# Mutating a nanobody against bacterial HPr

A glutamate on one helix of HPr, the bacterial phosphocarrier protein, sits where the CDR2 and CDR3 loops of the starting nanobody converge. Every structure and binding effect described here is computed, so each is a plausible estimate and none is a measurement.

Target: MTRKPHAQQPANGHAVVKDLTIVNRFGIHARPAALFVRTASQFACDIEVEKNGSTVSAKSIMGLLTLEGSQGSVIRIRARGADAKEAVAALQELIEKKFYED

Starting nanobody: QVQLQESGGGLVQAGGSLRLSCAASERTISDYNIGWFRQGPGKEREFAAAIYRLVDSTYYADSVKGRFTISRDNDKNTVYLQMNSLKPDDTAVYYCAANTYVGPQYLYPPENYDYWGQGTQVTVSS

This is the structural model for those sequences.
């Protein structure tokens, strides 16, 4: 007799998760997306960005563009790996500095 | 530009401890990754420890792990290197250095650092 796996919210002890608000005027268009990818790609960890149920890699420019991250949008960054804490901090700084626009 | 000043070096017997300080002048040290490098007699400058600017993540060479601890005190604008269980092989001039690289892999090579202190001598006798 086998038992069905019980659905659970995963315990996420090694992931770093942060919700951040897009604050630059034009949001995540081509230049901010390229900067985001360039920043994320300096880290070995796996980095995902989620908005409104859609999840894309932070290392994919086309993925980021499809999220339609307009000003005021909240995105969730989820990083897993040895440098996840550093990666999230770097991406947070980039967003807070408005992708060096405005 | 940041100017860095090391202090705290000296002569110590094996098994002893020293705490090095790296003080920044006129600039906030928290804007920089800070690394400690050392150069022993006849050797090349080698990485010892670093602290990441955006978070308190710390990195150590295998040869010093468990014996050295790097820390930062932003109120004093200073980074410290606590060196315990010192060995004669730890004898070197110790330098602190600063850079602003984003990726942590860039903390290890000395050529990635733009600003350097003058160095402080640590001598560990038998």
């Amino acid at each position: 007799m086998t038992r069905k796996p019980h659905a659970q919210q995963p315990a996420n002890g090694h992931a770093v998760v942060k919700d951040l608000t897009i604050v630059n005027r034009f949001g995540i268009h081509a230049r901010p997306a390229a900067l985001f990818v360039r920043t994320a790609s300096q880290f070995a960890c796996d980095i995902e960005v989620e908005k409104n149920g859609s999840t894309v890699s932070a290392k994919s420019i086309m993925g980021l563009l499809t999220l339609e991250g307009s000003q005021g949008s909240v995105i969730r960054i989820r990083a897993r790996g040895a440098d996840a804490k550093e990666a999230v901090a770097a991406l947070q700084e980039l967003i807070e500095k408005k992708f060096y626009e405005d | 530009q940041v100017q860095l000043q090391e202090s705290g070096g000296g002569l110590v017997q094996a098994g002893g401890s020293l705490r090095l300080s790296c003080a920044a002048s006129e600039r906030t040290i928290s804007d920089y990754n800070i690394g400690w490098f050392r150069q022993g007699p006849g050797k090349e400058r080698e990485f010892a420890a670093a602290i990441y600017r955006l978070v308190d993540s710390t990195y150590y060479a295998d040869s010093v792990k468990g014996r050295f601890t790097i820390s930062r005190d932003n109120d004093k604008n200073t980074v410290y290197l606590q060196m315990n269980s010192l060995k004669p092989d730890d004898t070197a001039v110790y330098y602190c250095a600063a850079n602003t690289y984003v990726g942590p892999q860039y903390l290890y090579p000395p050529e990635n650092y733009d600003y350097w202190g003058q160095g402080t001598q640590v001598t560990v006798s038998s």

Numbering is sequential along each chain and follows no antibody scheme. That glutamate is HPr Glu86, contacted by the nanobody's Tyr52, Val55, Ser57 and Tyr59 in CDR2 and Pro104 in CDR3. Nearby, Arg53 pairs with HPr Glu93, Leu54 rests on HPr Ala89 and Ala90, and Val102 meets HPr Gln42 and Phe43.

Target residues are labelled HPr; all others belong to the nanobody. Each design is built on, and compared with, the parent: the best design up to that point.

## 1. p.Arg53Asn + p.Val55Ile

Predicted affinity is far lower, and the design has no reliable pose. In the parent's CDR2, Arg53 forms a salt bridge with HPr Glu93 while Val55 lies against HPr Lys85 and Glu86. Asparagine is shorter and uncharged, and isoleucine adds bulk; either could contribute.

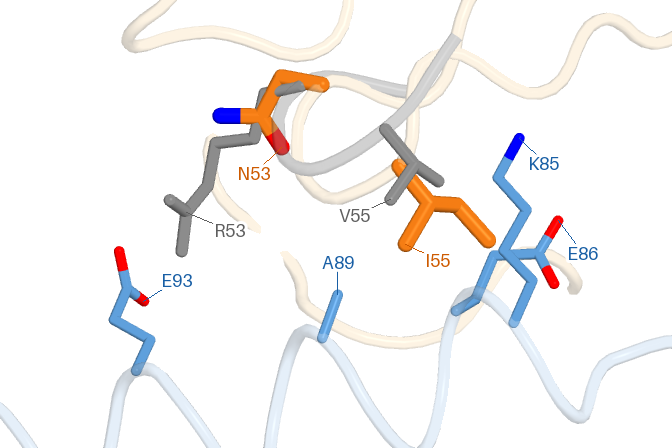
p.Arg53Asn + p.Val55Ile on the parent's pose, with old side chains gray, new ones orange, and HPr Lys85, Glu86, Ala89 and Glu93 blue. Each close-up shows one of several predicted models, with close polar atoms joined by dashes; only those that persist from model to model count as bonds in the text.

## 2. p.Arg53Gly

This mutation alone gives much lower predicted affinity and leaves the placement uncertain. Glycine has no side chain to reach HPr Glu93 and makes the loop more flexible. The salt bridge probably helps anchor CDR2.

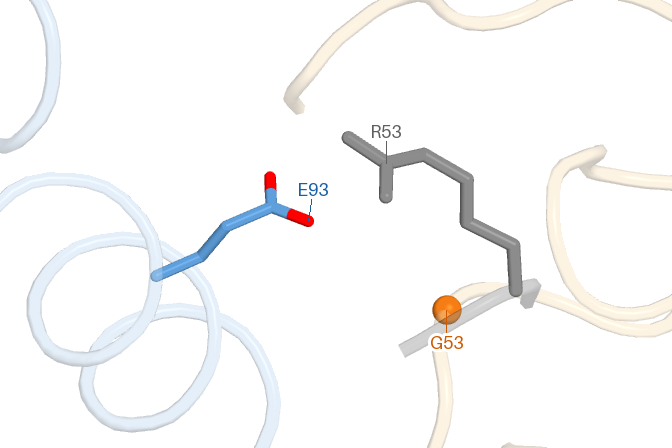
p.Arg53Gly on the parent's pose, with HPr Glu93.

## 3. p.Tyr59Arg

Predicted affinity is lower. The hydrogen bond from CDR2's Tyr59 to HPr Glu86 becomes a salt bridge, which might seem an upgrade. Perhaps the charge pair fails to repay the cost of desolvating and ordering a flexible arginine, while a rigid ring fits more readily.

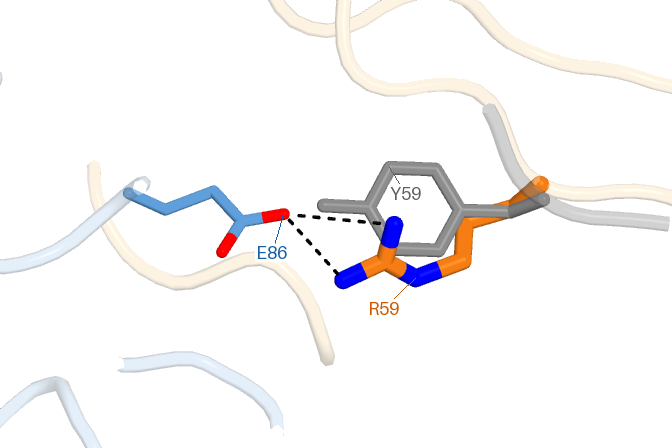
p.Tyr59Arg beside HPr Glu86.

## 4. p.Tyr52Asp + p.Ser57Met

The pair sharply lowers predicted affinity, and no dependable pose emerges. Both parent residues touch HPr Glu86, with Ser57 also hydrogen bonding to it. Aspartate would bring a like charge near that glutamate, and methionine lacks the hydroxyl. Their effects cannot be separated here.

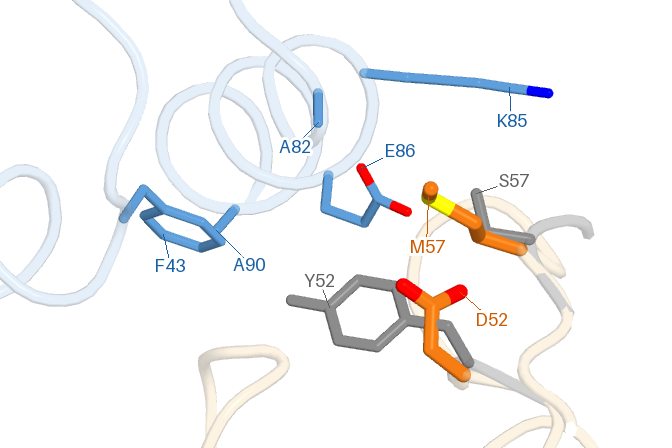
p.Tyr52Asp + p.Ser57Met on the parent's pose, with HPr Phe43, Lys85 and Glu86.

## 5. p.Pro104Ile + p.Tyr106Leu

Predicted affinity is higher, and this design becomes the parent. In CDR3, Ile104 covers HPr Phe43 and Glu86 as proline did, and Leu106, like the tyrosine, only grazes HPr Gln42. Elsewhere, Leu54 gains contact with HPr Glu93, and Val102 trades HPr Phe43 for HPr Ala90. The loops may settle more snugly, but neither mutation can be credited alone.

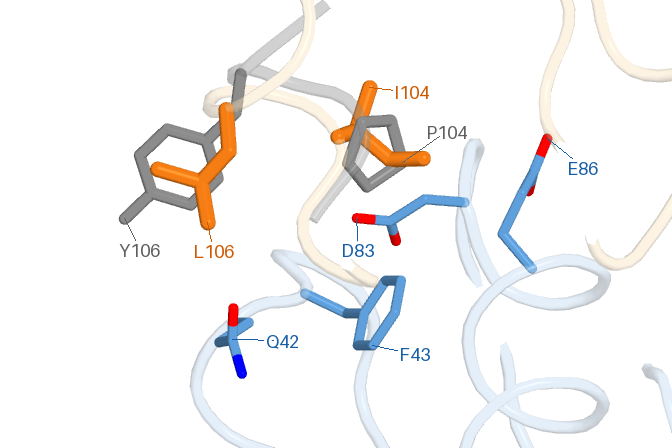
p.Pro104Ile + p.Tyr106Leu with HPr Gln42, Phe43, Asp83 and Glu86.

## 6. p.Val55Asn + p.Ser57Asn

With two new asparagines, predicted affinity is far lower and the binding mode is unresolved. Val55 offered a nonpolar surface to HPr Lys85 and Glu86, and Ser57 a compact hydrogen bond donor to the latter. Amides may be too polar for the first role or too large for the second.

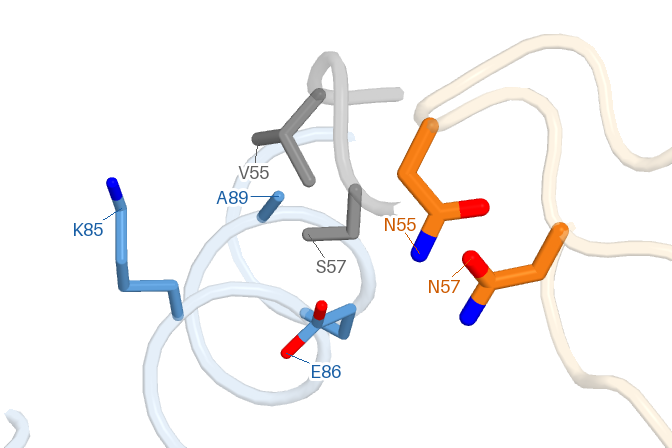
p.Val55Asn + p.Ser57Asn with HPr Lys85, Glu86 and Ala89.

## 7. p.Arg53Tyr + p.Ile104Lys

Much lower predicted affinity follows, with no trustworthy pose. Tyrosine cannot reproduce the salt bridge to HPr Glu93, and lysine puts a charge where Ile104 lay against HPr Phe43 and Glu86. Given design 2, losing the arginine could be enough, so the lysine's effect remains unknown.

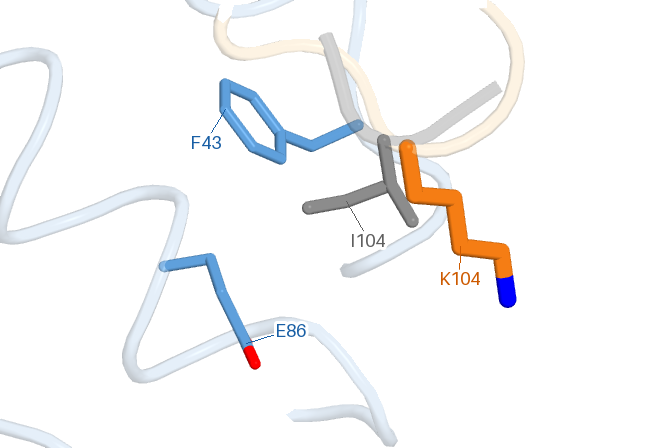
p.Ile104Lys on the parent's pose, with HPr Phe43 and Glu86.

## 8. p.Ser57Pro + p.Gly103Ser

Predicted affinity drops steeply, and the nanobody cannot be placed with confidence. Proline removes Ser57's hydroxyl, a partner of HPr Glu86, and constrains CDR2. In CDR3, Gly103 hydrogen bonds through its backbone to HPr Gln42, and a side chain there might disturb that geometry. Either change could be responsible.

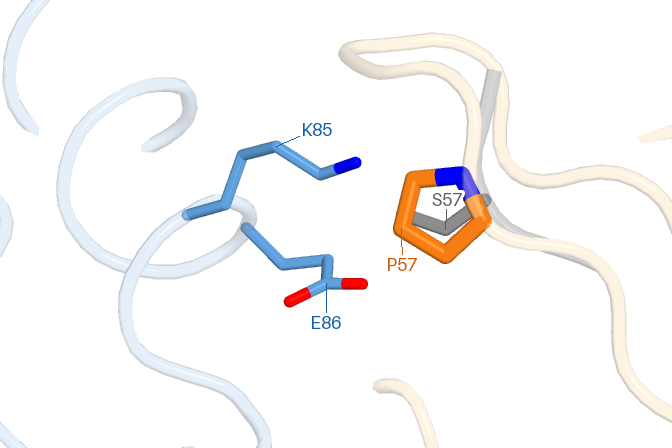
p.Ser57Pro on the parent's pose, with HPr Lys85 and Glu86.

## 9. p.Val102Tyr

The design has higher predicted affinity and takes over as the parent. Val102 in CDR3 rested only on HPr Ala90. Tyr102 keeps that contact, extends to HPr Thr39 and Phe43, and hydrogen bonds to HPr Glu93 and Tyr100. A ring with a polar tip seems well matched to this patch, which has a nonpolar surface and hydrogen bond partners alongside.

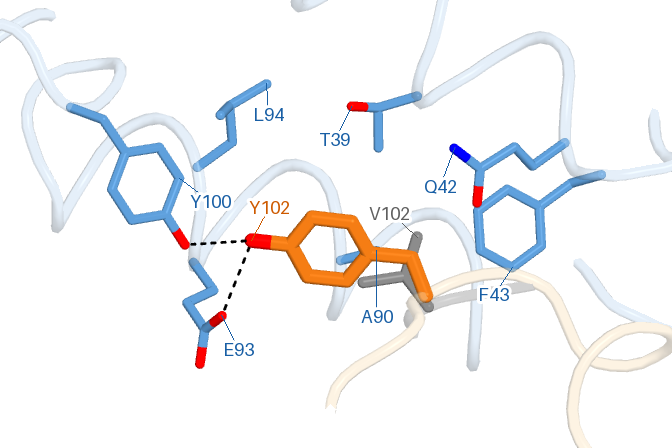
p.Val102Tyr with the old nanobody laid onto the new pose, showing HPr Thr39, Phe43, Ala90, Glu93 and Tyr100.

## 10. p.Arg53Asp + p.Val55Ile

Predicted affinity is far lower, without a credible pose. Aspartate reverses the charge facing HPr Glu93, presumably turning attraction into repulsion. Isoleucine enlarges the side chain beside HPr Lys85, but as in design 1 it accompanies the loss of Arg53 and cannot be judged separately.

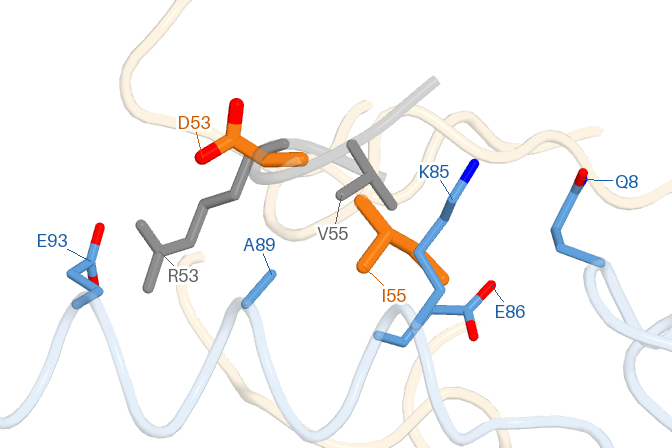
p.Arg53Asp + p.Val55Ile on the parent's pose, with HPr Lys85, Glu86, Ala89 and Glu93.

## 11. p.Leu54Gln + p.Tyr108Phe

These mutations leave predicted affinity much lower. Leu54 in CDR2 covered HPr Ala89, Ala90 and Glu93, whereas glutamine merely brushes the last. Position 108 in CDR3 goes from no stable contact to a faint one with HPr Met1. The pose moves, and Tyr102 loses its hydrogen bond to HPr Tyr100. A polar group over the alanines is the likelier cause, though it is not tested alone.

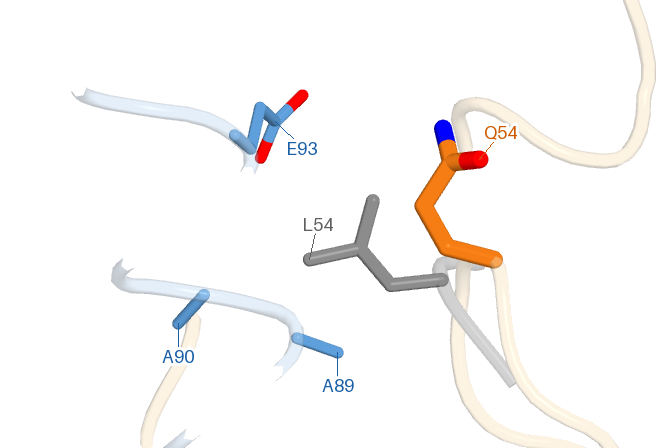
p.Leu54Gln with HPr Ala89, Ala90 and Glu93.

## 12. p.Tyr101Phe

Predicted affinity is essentially unchanged, and the parent stays. Neither ring at this CDR3 position makes lasting contact with HPr, so the hydroxyl appears dispensable.

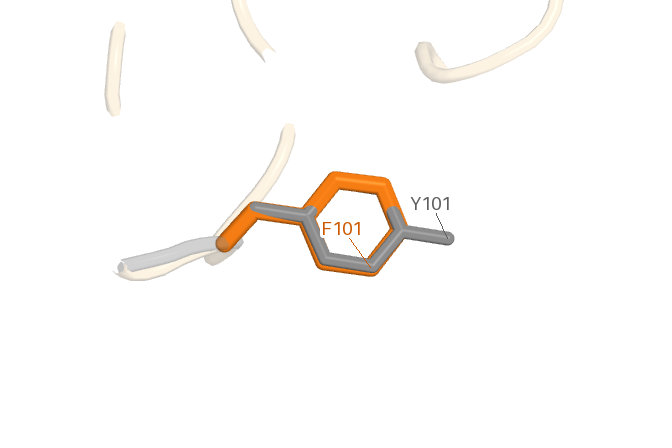
p.Tyr101Phe, with no HPr residue close enough to draw.

## 13. p.Arg53Lys

Lysine gives lower predicted affinity. The salt bridge to HPr Glu93 survives, and Tyr102 even gains contact with HPr Leu94. The loss is milder than in the designs that remove the positive charge. Arginine's longer reach and broad guanidinium group may simply hold the carboxylate better.

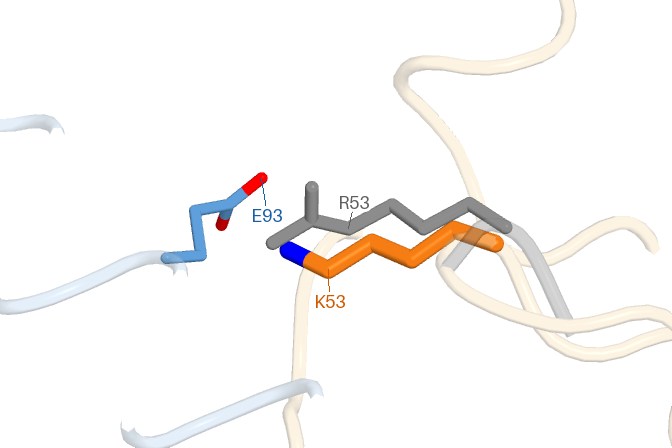
p.Arg53Lys beside HPr Glu93.

## 14. p.Leu106Pro + p.Tyr108Arg

Predicted affinity ends up far lower. Leu106 only skimmed HPr Gln42, Tyr108 had no persistent contact, and neither replacement engages the target steadily. Yet the pose changes, and Tyr102 comes away from HPr Phe43. Direct contacts at the mutated positions do not explain this; they may help shape CDR3.

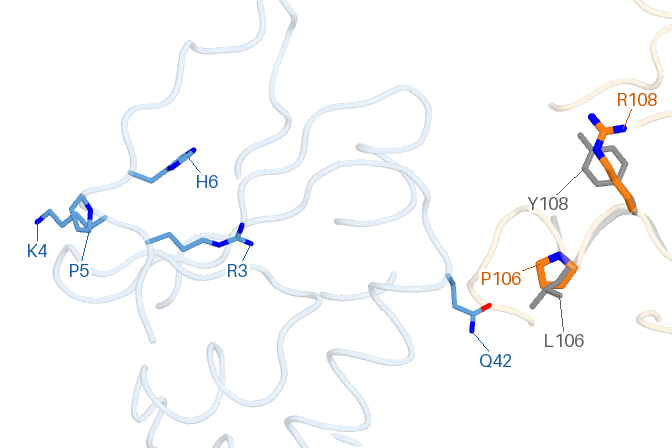
p.Leu106Pro + p.Tyr108Arg with HPr Gln42 and the stretch from HPr Arg3 to His6.

## 15. p.Ser57Thr + p.Leu106Ile

The result is lower predicted affinity. Thr57 keeps serine's packing and hydrogen bond with HPr Glu86, and Ile106 still just reaches HPr Gln42. Tyr52 gains a hydrogen bond to the backbone of HPr Glu86, but Leu54 leaves HPr Glu93, and Gly103 loses its backbone bond to HPr Gln42. Either β-branched replacement could be nudging its loop out of position.

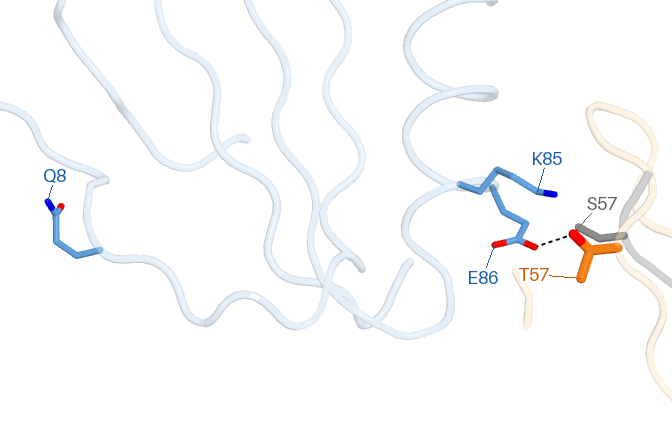
p.Ser57Thr with HPr Gln8, Lys85 and Glu86.

## 16. p.Tyr102Pro + p.Ile104Pro

Two prolines in CDR3 make predicted affinity much lower. Pro102 touches HPr Gln42 and Phe43 but gives up tyrosine's hydrogen bonds and its reach to HPr Thr39 and Ala90. Pro104, the starting residue, keeps HPr Phe43 and Glu86 and adds HPr Asp83. The larger loss of contact points to position 102.

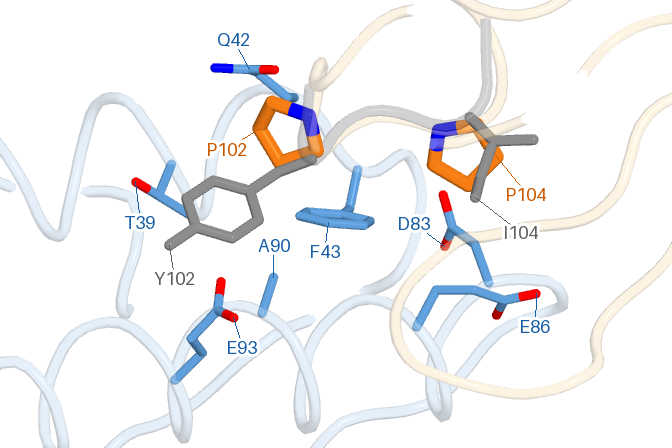
p.Tyr102Pro + p.Ile104Pro with HPr Thr39, Gln42, Phe43, Asp83, Glu86, Ala90 and Glu93.

## 17. p.Tyr52His + p.Tyr102Pro

Here too, predicted affinity is far lower. His52 still lies against HPr Glu86, while Pro102 again reaches only HPr Gln42 and Phe43. The nanobody repositions: Ile104 picks up HPr Asp83, Ser57 stops packing against HPr Glu86, and Gly103 loses its bond to HPr Gln42. The histidine's share of the effect is unclear.

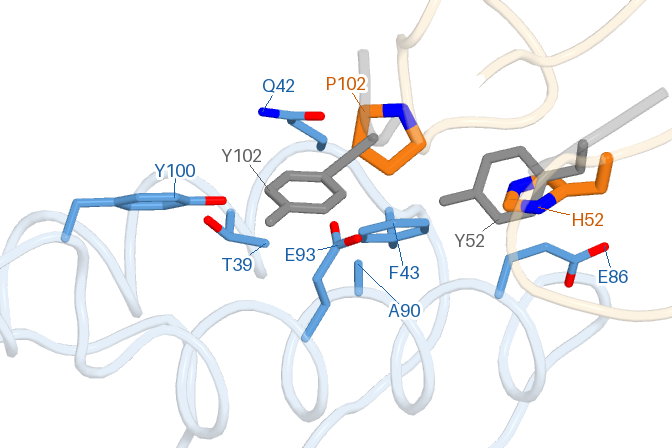
p.Tyr52His + p.Tyr102Pro with HPr Gln42, Phe43, Glu86, Glu93 and Tyr100.

## 18. p.Tyr59Phe

Predicted affinity holds about level, so the parent is kept. Phenylalanine loses the hydrogen bond to HPr Glu86 but packs against that residue. Together with design 3, this suggests that the ring matters more than a polar link to the glutamate.

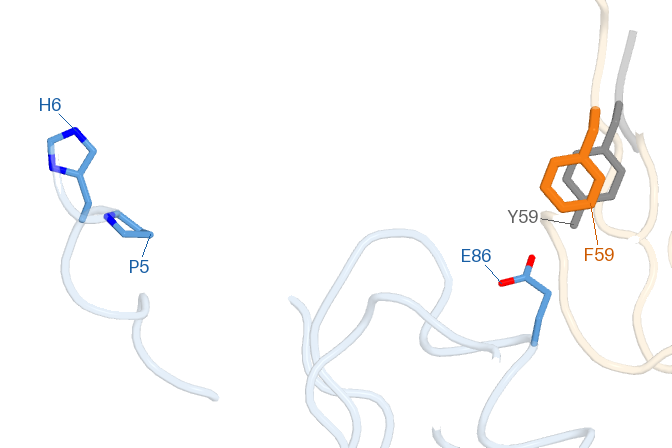
p.Tyr59Phe with HPr Pro5, His6 and Glu86.

## 19. p.Tyr102Pro

On its own, this mutation gives much lower predicted affinity. Proline meets HPr Gln42 and Phe43, but cannot span HPr Thr39 and Ala90 or hydrogen bond to HPr Glu93 and Tyr100. It may also strain CDR3. This change could account for designs 16 and 17, leaving their other mutations unresolved.

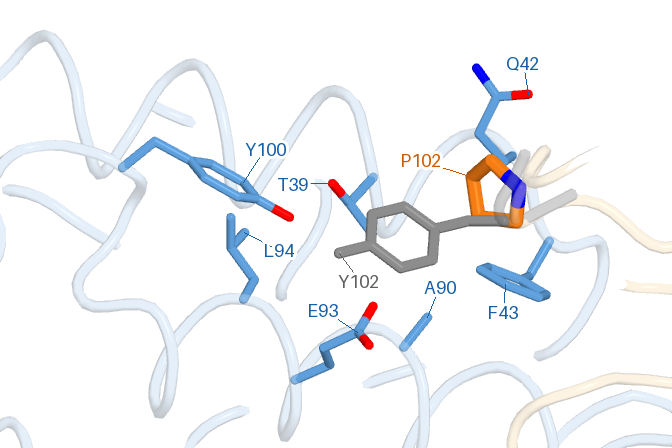
p.Tyr102Pro with HPr Thr39, Gln42, Phe43, Ala90, Glu93 and Tyr100.

## The best design

Design 9 is the best overall, carrying p.Val102Tyr + p.Pro104Ile + p.Tyr106Leu relative to the start. Its predicted affinity is far higher than the starting nanobody's, and its interface is modelled with confidence.

Final nanobody: QVQLQESGGGLVQAGGSLRLSCAASERTISDYNIGWFRQGPGKEREFAAAIYRLVDSTYYADSVKGRFTISRDNDKNTVYLQMNSLKPDDTAVYYCAANTYYGIQLLYPPENYDYWGQGTQVTVSS

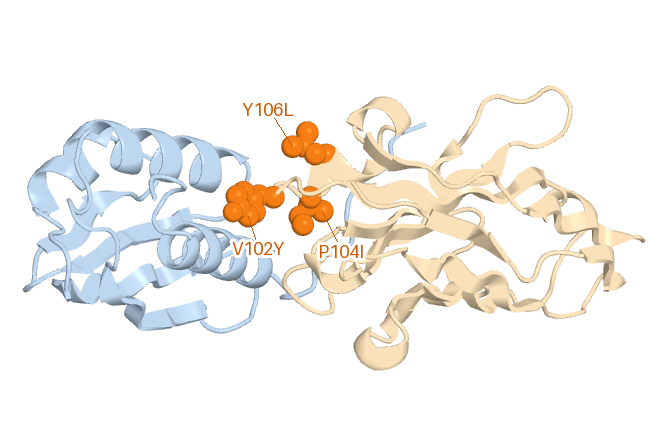
The final complex, with HPr pale blue, the nanobody pale orange and side chains that differ from the start as orange spheres.

## What HPr wants from a binder

The predictions favor arginine at 53, paired with HPr Glu93, and tyrosine at 102, lying across HPr Thr39, Phe43 and Ala90 while hydrogen bonding to HPr Glu93 and Tyr100. Position 59 suits an aromatic ring beside HPr Glu86, with or without a hydroxyl.

Evidence elsewhere comes from paired mutations and is less certain. It favors nonpolar Leu54 over the HPr alanines and Val55 against HPr Lys85, with Tyr52 and a small Ser57 hydroxyl at HPr Glu86. In CDR3, it favors Gly103 for its backbone bond to HPr Gln42, and Ile104 on HPr Phe43 together with Leu106.

By these predictions, the changes to avoid are removing or reversing the charge at 53, proline at 102, and arginine at 59. Even lysine at 53 falls short. Positions 106 and 108 also deserve caution, since changing both lowers predicted affinity sharply although they hardly contact HPr.